The surface this nanobody covers is a helix of the target, the N-terminal loop leading into it, and a nearby strand close to the C-terminus. It mixes leucines, valines and a tyrosine with lysines and glutamates. The target is UPF0102 protein A2390_00830 from Candidatus Liptonbacteria.

Target sequence: MAFHLKIGKLGEELACGYLKESGYKLVERNWGKKFGEIDIIAINTSKILVFVEVKTIKVYAKSFGDNSANLLISPEDNLTKAKLIKLKKICEFYANLHPELVKDAGWRIDLVAVVVNEKKVKVRHYKNIGI

Starting nanobody: QVQLVESGGGLAKPGGSLRLSCVATGTDGGVNVMGWYRQAPGKDRELVAEIYSSGFLNYADSVKGRFTISRDDAKNAVYLQMSDLKSEDTAVYYCNIIIFRLIGRIYNISDYWGQGTRVTVSS

In silico complex, binder last:
């Protein structure tokens, strides 16, 4: 049973594991400037540069596999408009520094929610958030 | 099958040092959390130290500044350097590992325990 764990300390690692298994190439982690930080920077199978925000959420056991778990981890529940604006700013800054990673495919922002109960961790991946 | 092999226990005098080692085999991948617990006679098992794959360290207050945990991911090994040993450190020390295994979008959580190694601190 892992509920005692400092699961926030593992959330990024678990998100990275999911992205790698999904075919993403990880580029950088925890990249930041004074005005913000990007949790994960990756390139997907279509060569799109993807900036990933990671959220770790504890839920009690009865929430997995039903609508309650889905409602708790929607993008609107995890990112304010103000946070998304700041995230877009830092992501644009990174993209301008690395035109070789952006190429013609562009970039996007995703949210990976790491949802934890007593026995399992469920990963939810929300692509292209903030549009 | 996951197997844990512990070593390094024994007899020490107060103020002495010991180094515990634990090697995990059969994990079929990386180990997410590695740590040491101890159980003294007549007491509950308690956390001593743990180290996360992220590098995060967590120590019991009673051992901070005296014990150091480290890991070697290439060997799937975890170590506990015990210094300034005290009689209250006398216990059986157990290695513990926790593995998250991804299937689809779900990580299953498994934990494994060593059989224990005895540490005795006495004059």
């Amino acid at each position: 049973m892992a509920f005692h764990l400092k699961i926030g300390k593992l959330g990024e690692e678990l998100a990275c594991g999911y992205l790698k298994e999904s075919g993403y190439k990880l580029v950088e982690r925890n990249w930041g400037k004074k005005f913000g930080e990007i949790d994960i920077i990756a390139i997907n199978t279509s060569k799109i540069l993807v900036f990933v925000e990671v959220k770790t959420i504890k839920v009690y056991a009865k929430s997995f596999g039903d609508n309650s778990a889905n409602l708790l981890i929607s993008p609107e529940d995890n990112l304010t408009k103000a946070k998304l604006i700041k995230l877009k700013k830092i992501c644009e800054f990174y993209a301008n520094l690395h035109p070789e990673l952006v190429k013609d495919a562009g970039w996007r922002i995703d949210l990976v929610a790491v949802v934890v109960n007593e026995k399992k961790v469920k990963v939810r991946h929300y692509k292209n958030i903030g549009i | 099958q996951v197997q844990l092999v512990e070593s390094g226990g024994g007899l020490a005098k107060p103020g002495g040092s010991l180094r515990l080692s634990c090697v995990a085999t059969g994990t079929d991948g990386g180990v997410n959390v590695m740590g040491w617990y101890r159980q003294a006679p007549g007491k509950d098992r308690e956390l001593v130290a743990e180290i996360y794959s992220s590098g995060f360290l967590n120590y019991a207050d009673s051992v901070k500044g005296r014990f150091t945990i480290s890991r070697d991911d290439a060997k799937n090994a975890v170590y506990l350097q015990m210094s300034d040993l005290k009689s209250e450190d006398t216990a059986v020390y157990y290695c513990n590992i926790i593995i998250f295994r991804l299937i689809g979008r779900i990580y299953n959580i498994s934990d494994y325990w060593g059989q224990g190694t005895r540490v005795t601190v006495s004059s």

Nothing here rests on binding measurements; every structure and outcome is computed. Numbering is sequential along each chain and follows no antibody scheme. Each trial mutates the working design, the best nanobody so far, and is compared with it.

Trial 1 changes Tyr52 to Phe, Phe56 to Val and Ile106 to Leu, and the variant is predicted to bind far worse. In the starting CDR2, Tyr52 hydrogen bonds to the backbone of target Lys6, and both aromatic rings rest against target Lys6 and Lys9. Ile106, in CDR3, lies on target Lys120. The variant cannot be placed reliably on the target. Losing the hydroxyl and a ring may loosen CDR2, but the mutations cannot be judged separately.

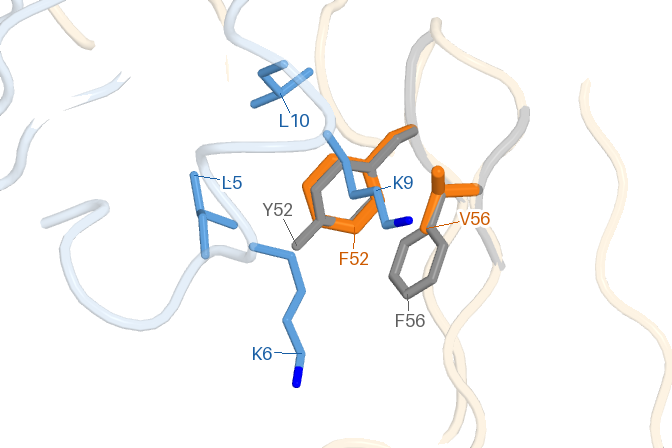
Tyr52 to Phe and Phe56 to Val, laid onto the earlier pose near target Leu5, Lys6, Lys9 and Leu10, with old side chains gray, new ones orange and target residues blue. Here and below, any dashes link polar atoms that lie close in one sampled model; the description keeps to bonds found in a majority of the models.

Trial 2 combines Val33 to Leu, Phe56 to Trp and Tyr107 to Asp. It too is predicted to bind far worse, with no dependable model of the complex. Val33, in CDR1, only grazes the target. Tyr107, in CDR3, sits against target Leu14, Val121 and Val123 and hydrogen bonds to the helix backbone at Leu14 and Tyr18. A short, charged aspartate probably suits this nonpolar site poorly, though the other mutations may contribute.

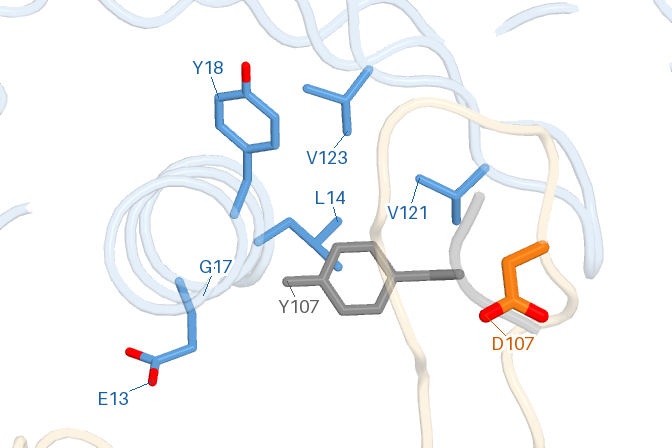
Tyr107 to Asp among target Glu13, Leu14, Gly17, Tyr18, Val121 and Val123.

With Gly29 to Arg alone, in trial 3, the nanobody is predicted to bind much worse. Neither residue at this CDR1 position keeps steady contact with the target. Elsewhere, the nanobody's Tyr52 trades its packing against target Lys6 and Leu10 for Glu13, among other gains and losses that do not clearly explain the result.

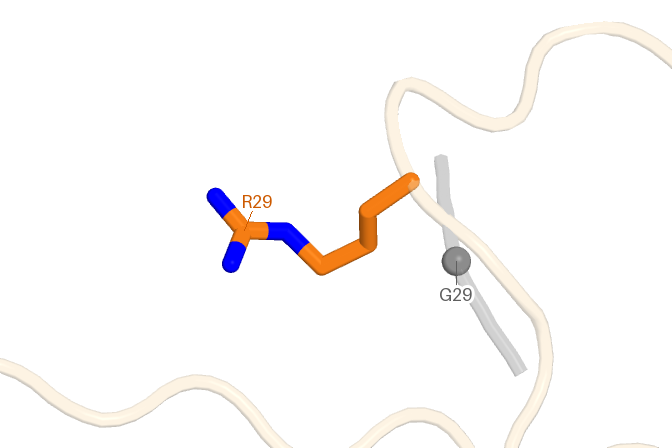
Gly29 to Arg, with no target residue near enough to draw.

Trial 4, Asn108 to Tyr in CDR3, is also predicted to bind far worse. The ring settles against target Lys120, which the asparagine hardly reaches, but the nanobody shifts and its Leu102 leaves target Tyr18 and Glu21. The local gain seems to come at the expense of the wider fit.

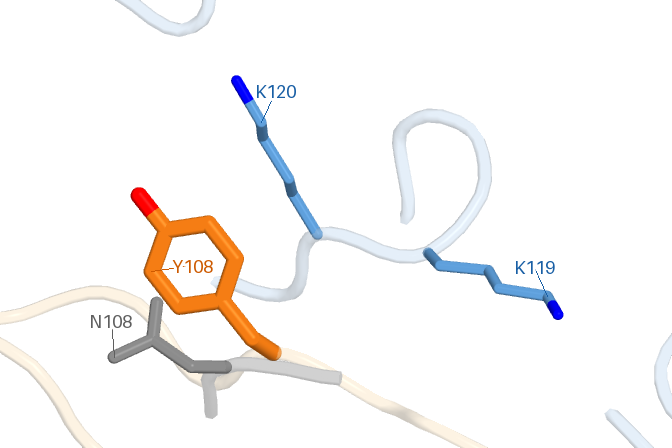
Asn108 to Tyr beside target Lys119 and Lys120.

In trial 5, Ser54 to Asp, Tyr107 to Asn and Ile109 to Leu give a variant predicted to bind much worse, with no trustworthy bound arrangement. Before mutation, Ser54 hydrogen bonds to the backbone of target Lys9, and Ile109 covers target Lys119, Lys120 and Val121. Removing the ring of Tyr107 is again a plausible cause, though not an isolated one.

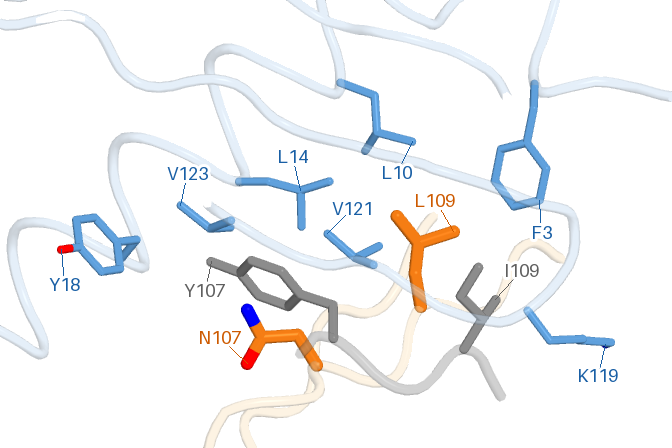
Tyr107 to Asn and Ile109 to Leu, with target residues including Leu14, Tyr18, Lys119 and Val121.

Trial 6 changes Ile106 to Thr, and the result is predicted to bind better. The isoleucine leans on target Lys120, whereas the threonine only brushes target Val121 and Lys122. The nanobody's Asn32 also gains contact with target Leu10, while its Ile109 eases off target Lys119. Threonine keeps the branched shape that favors a strand, and its polarity may suit a position flanked by lysines. This becomes the working design.

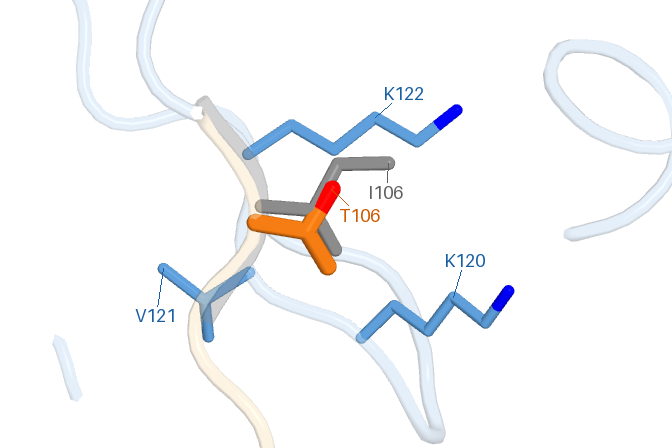
Ile106 to Thr alongside target Lys120, Val121 and Lys122.

Trial 7 introduces Tyr52 to Asn, Phe56 to Met and Arg105 to Gln. The variant is predicted to bind far worse, and its position on the target is uncertain. It lacks both CDR2 rings that lie along target Lys6 and Lys9, as well as the CDR3 arginine that hydrogen bonds to target Tyr18. As in trial 1, the aromatic pair is suspected of mattering, without a separate test.

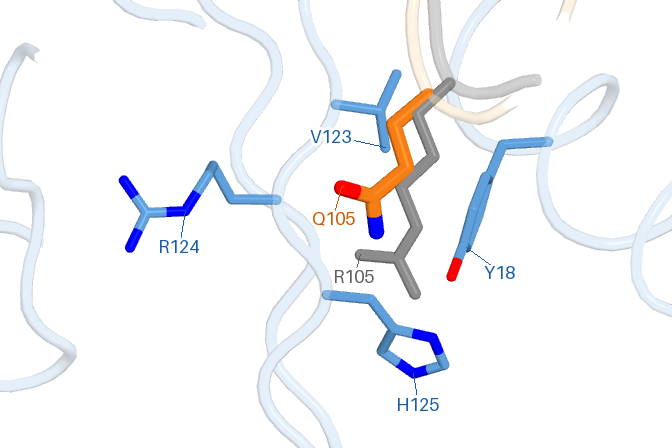
Arg105 to Gln near target Tyr18, Val123, Arg124 and His125.

Carrying Arg105 to Leu, Ile109 to Pro and Asp111 to Glu, all in CDR3, the trial 8 variant is predicted to bind better. Leu105 gives up the hydrogen bond to target Tyr18 but still rests on that residue and keeps the backbone hydrogen bond with target Val123. Pro109 touches the target only lightly, like the isoleucine it replaces, while the longer Glu111 reaches target Met1. That contact or a stiffer loop could help, and all three mutations enter the working design.

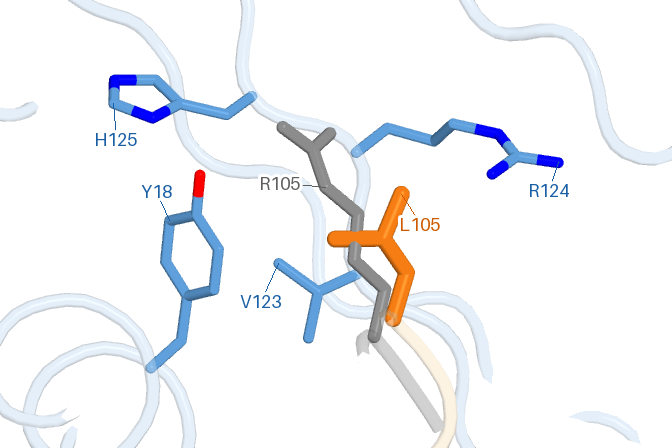
Arg105 to Leu near target Tyr18, Val123, Arg124 and His125.

Trial 9 brings together Gly29 to Arg, Asn32 to Tyr and Ser53 to Asp, and is predicted to bind better. The mutated residues' own contacts do not explain this: Arg29 stays off the target, Tyr32 loses the contact with target Leu10, and Asp53 puts a negative charge near target Glu13. The benefit may be indirect, since the nanobody's Val31 now meets target Glu13 and Leu14, although some other contacts lapse. All three are carried forward, including the arginine that fares badly alone in trial 3, so a mutation's effect may depend on its surroundings.

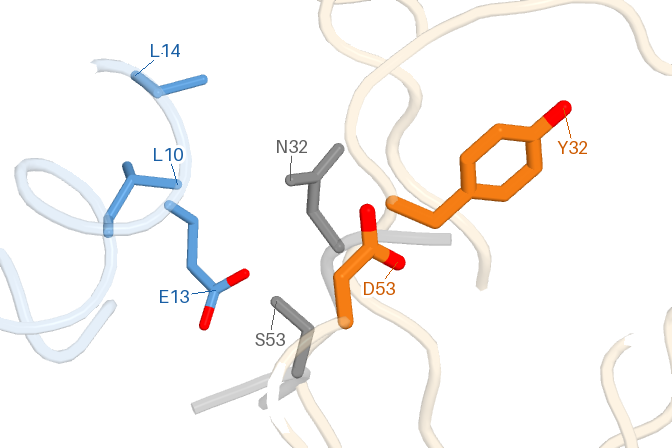
Ser53 to Asp and Asn32 to Tyr, with target Leu10, Glu13 and Leu14.

After Asp53 to Gly, in trial 10, the nanobody is predicted to bind about as well as before. The like charge near target Glu13 disappears and a backbone hydrogen bond to that residue forms. Perhaps water already screens the repulsion, or glycine's flexibility offsets the gain. The working design keeps Asp53.

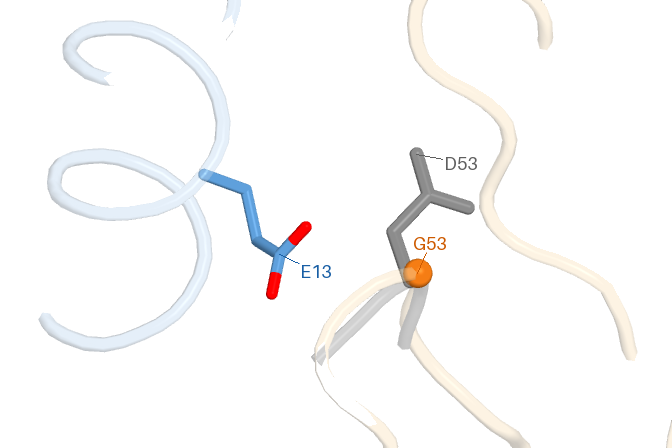
Asp53 to Gly beside target Glu13.

Trial 11 changes only Phe100 to Ile, and is predicted to bind far worse. This CDR3 ring nestles against target Met1, Leu10 and Leu14, and without it no convincing complex emerges. Isoleucine is also hydrophobic, so the site appears to need the reach and flat face of the ring.

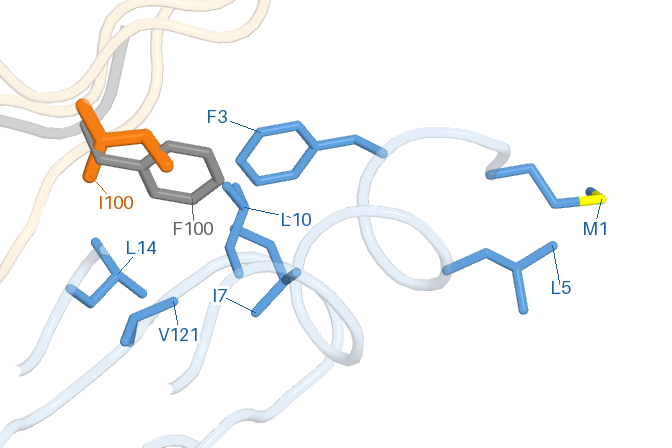
Phe100 to Ile amid target residues including Met1, Leu5, Leu10, Leu14 and Val121.

Trial 12, Leu105 to Phe, is predicted to bind about the same. Both side chains lie against target Tyr18, and the backbone hydrogen bond with target Val123 persists. The ring seems to add nothing, and Leu105 stays.

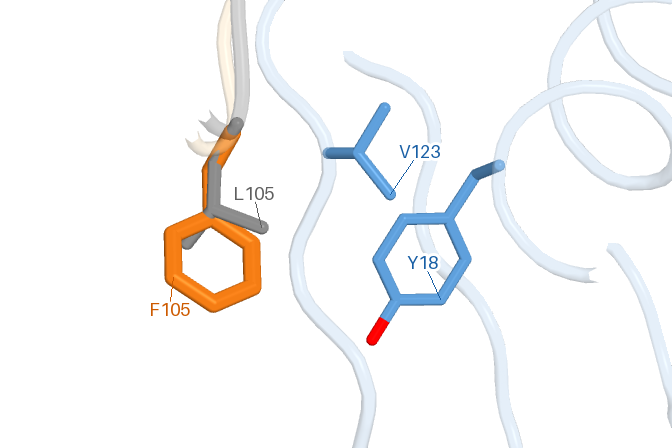
Leu105 to Phe next to target Tyr18 and Val123.

Leu105 to Ser, in trial 13, likewise leaves predicted binding essentially unchanged. Serine loses the contact with target Tyr18 but retains the backbone bond to target Val123. Together with trial 12, this suggests that the main chain matters more here than the side chain. The working design is unchanged.

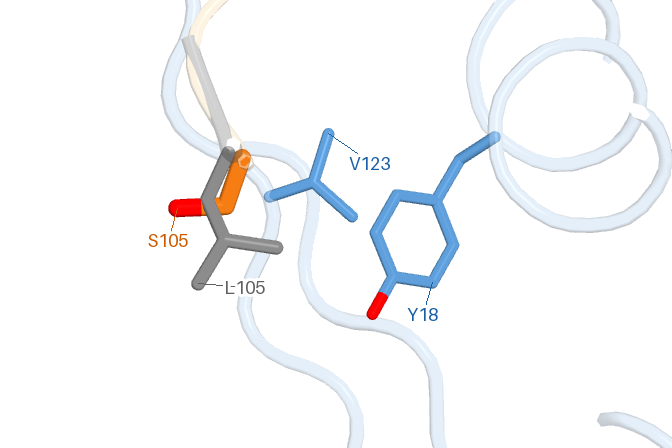
Leu105 to Ser next to target Tyr18 and Val123.

Trial 14 mutates Tyr107 to His, and the nanobody is predicted to bind far worse, with no reliable placement. The smaller, more polar ring probably cannot both fill the space among target Leu14, Val121 and Val123 and reach the helix backbone as the tyrosine hydroxyl does. This single mutation supports the suspicion raised by trials 2 and 5.

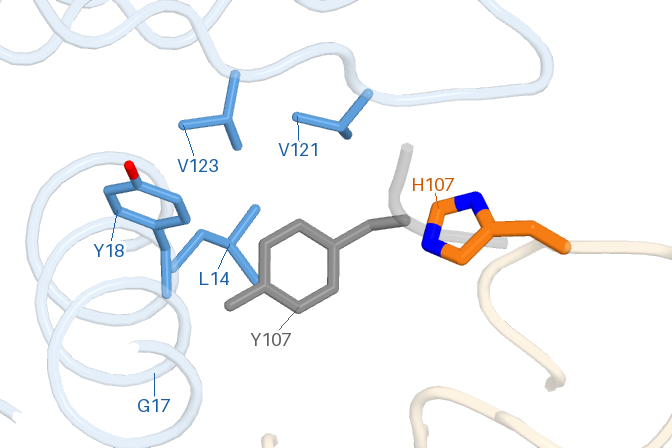
Tyr107 to His, laid onto the earlier pose among target Leu14, Gly17, Tyr18, Val121 and Val123.

In trial 15, the combination of Asp53 to Glu, Ile98 to Leu and Phe100 to Arg is predicted to bind much worse. In the working design Ile98 contacts target Leu5, and Phe100 occupies the neighboring nonpolar patch. The variant yields no credible complex. Putting a charge among the target's leucines is a likely cause, consistent with trial 11, though the other mutations may add to it.

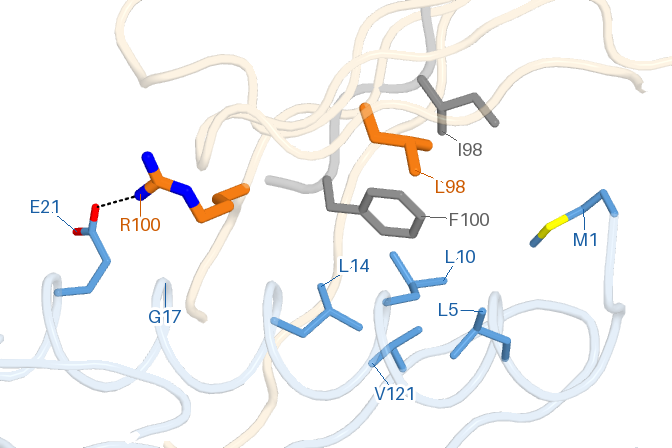
Phe100 to Arg and Ile98 to Leu, with target residues including Met1, Leu5, Leu10 and Leu14.

Trial 16 makes Asp53 to Phe, Leu105 to Gly and Asn108 to Glu, and the variant is predicted to bind worse. Phe53 removes the like charge near target Glu13 but scarcely contacts it, and Glu108 forms a salt bridge with target Lys120. Gly105 keeps its backbone bond and loses target Tyr18, a loss that serine tolerates. Glycine may make the strand too flexible, or position 108 may resist change, as in trial 4.

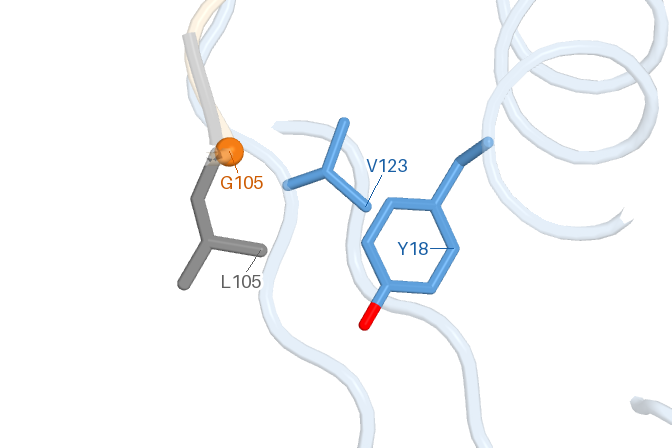
Leu105 to Gly next to target Tyr18 and Val123.

With Met34 to Lys, trial 17 is predicted to bind about as well as the working design. Neither residue at this CDR1 position has a lasting contact with the target, which may explain the indifference. Met34 stays.

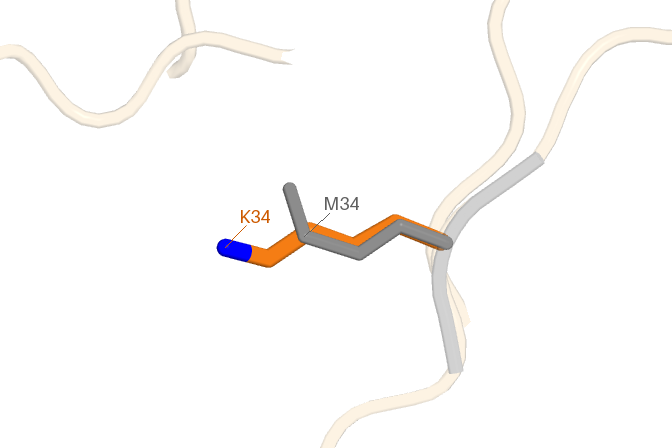
Met34 to Lys, with no target residue near enough to draw.

The best design overall is that of trial 9, which is predicted to bind far better than the starting nanobody and has a confidently modelled interface. It carries Gly29 to Arg, Asn32 to Tyr, Ser53 to Asp, Arg105 to Leu, Ile106 to Thr, Ile109 to Pro and Asp111 to Glu.

Final nanobody: QVQLVESGGGLAKPGGSLRLSCVATGTDRGVYVMGWYRQAPGKDRELVAEIYDSGFLNYADSVKGRFTISRDDAKNAVYLQMSDLKSEDTAVYYCNIIIFRLIGLTYNPSEYWGQGTRVTVSS

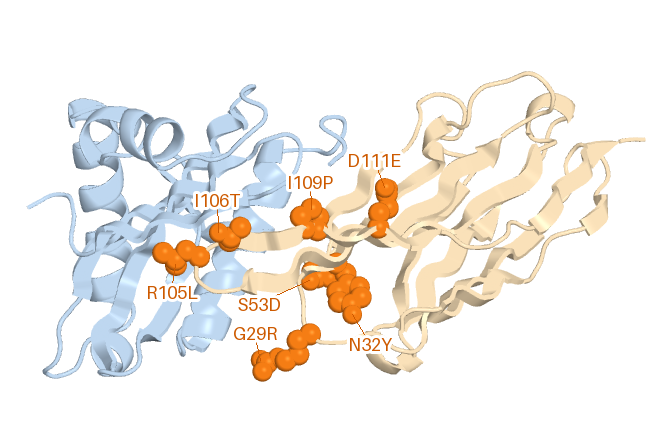
The whole final complex, with the target pale blue, the nanobody pale orange and side chains that differ from the start as orange spheres.

The predictions favor a binder anchored by aromatic residues in CDR3: Phe100 on target Met1, Leu10 and Leu14, and Tyr107 bridging the target's helix and strand. Binder positions 105 and 107 pair through their backbones with target Val123 and Val121, and position 105 accepts leucine, phenylalanine or serine. Between them, threonine is preferred to isoleucine. In CDR2, Tyr52 and Phe56 appear worth keeping against the start of the helix, although that evidence comes only from combined mutations.

The predictions disfavor smaller or charged replacements for the CDR3 anchors, even ones as mild as isoleucine at 100 or histidine at 107. They also give no reason to pursue target Lys120 from binder position 108, since both variants that strengthen that contact are predicted to bind worse.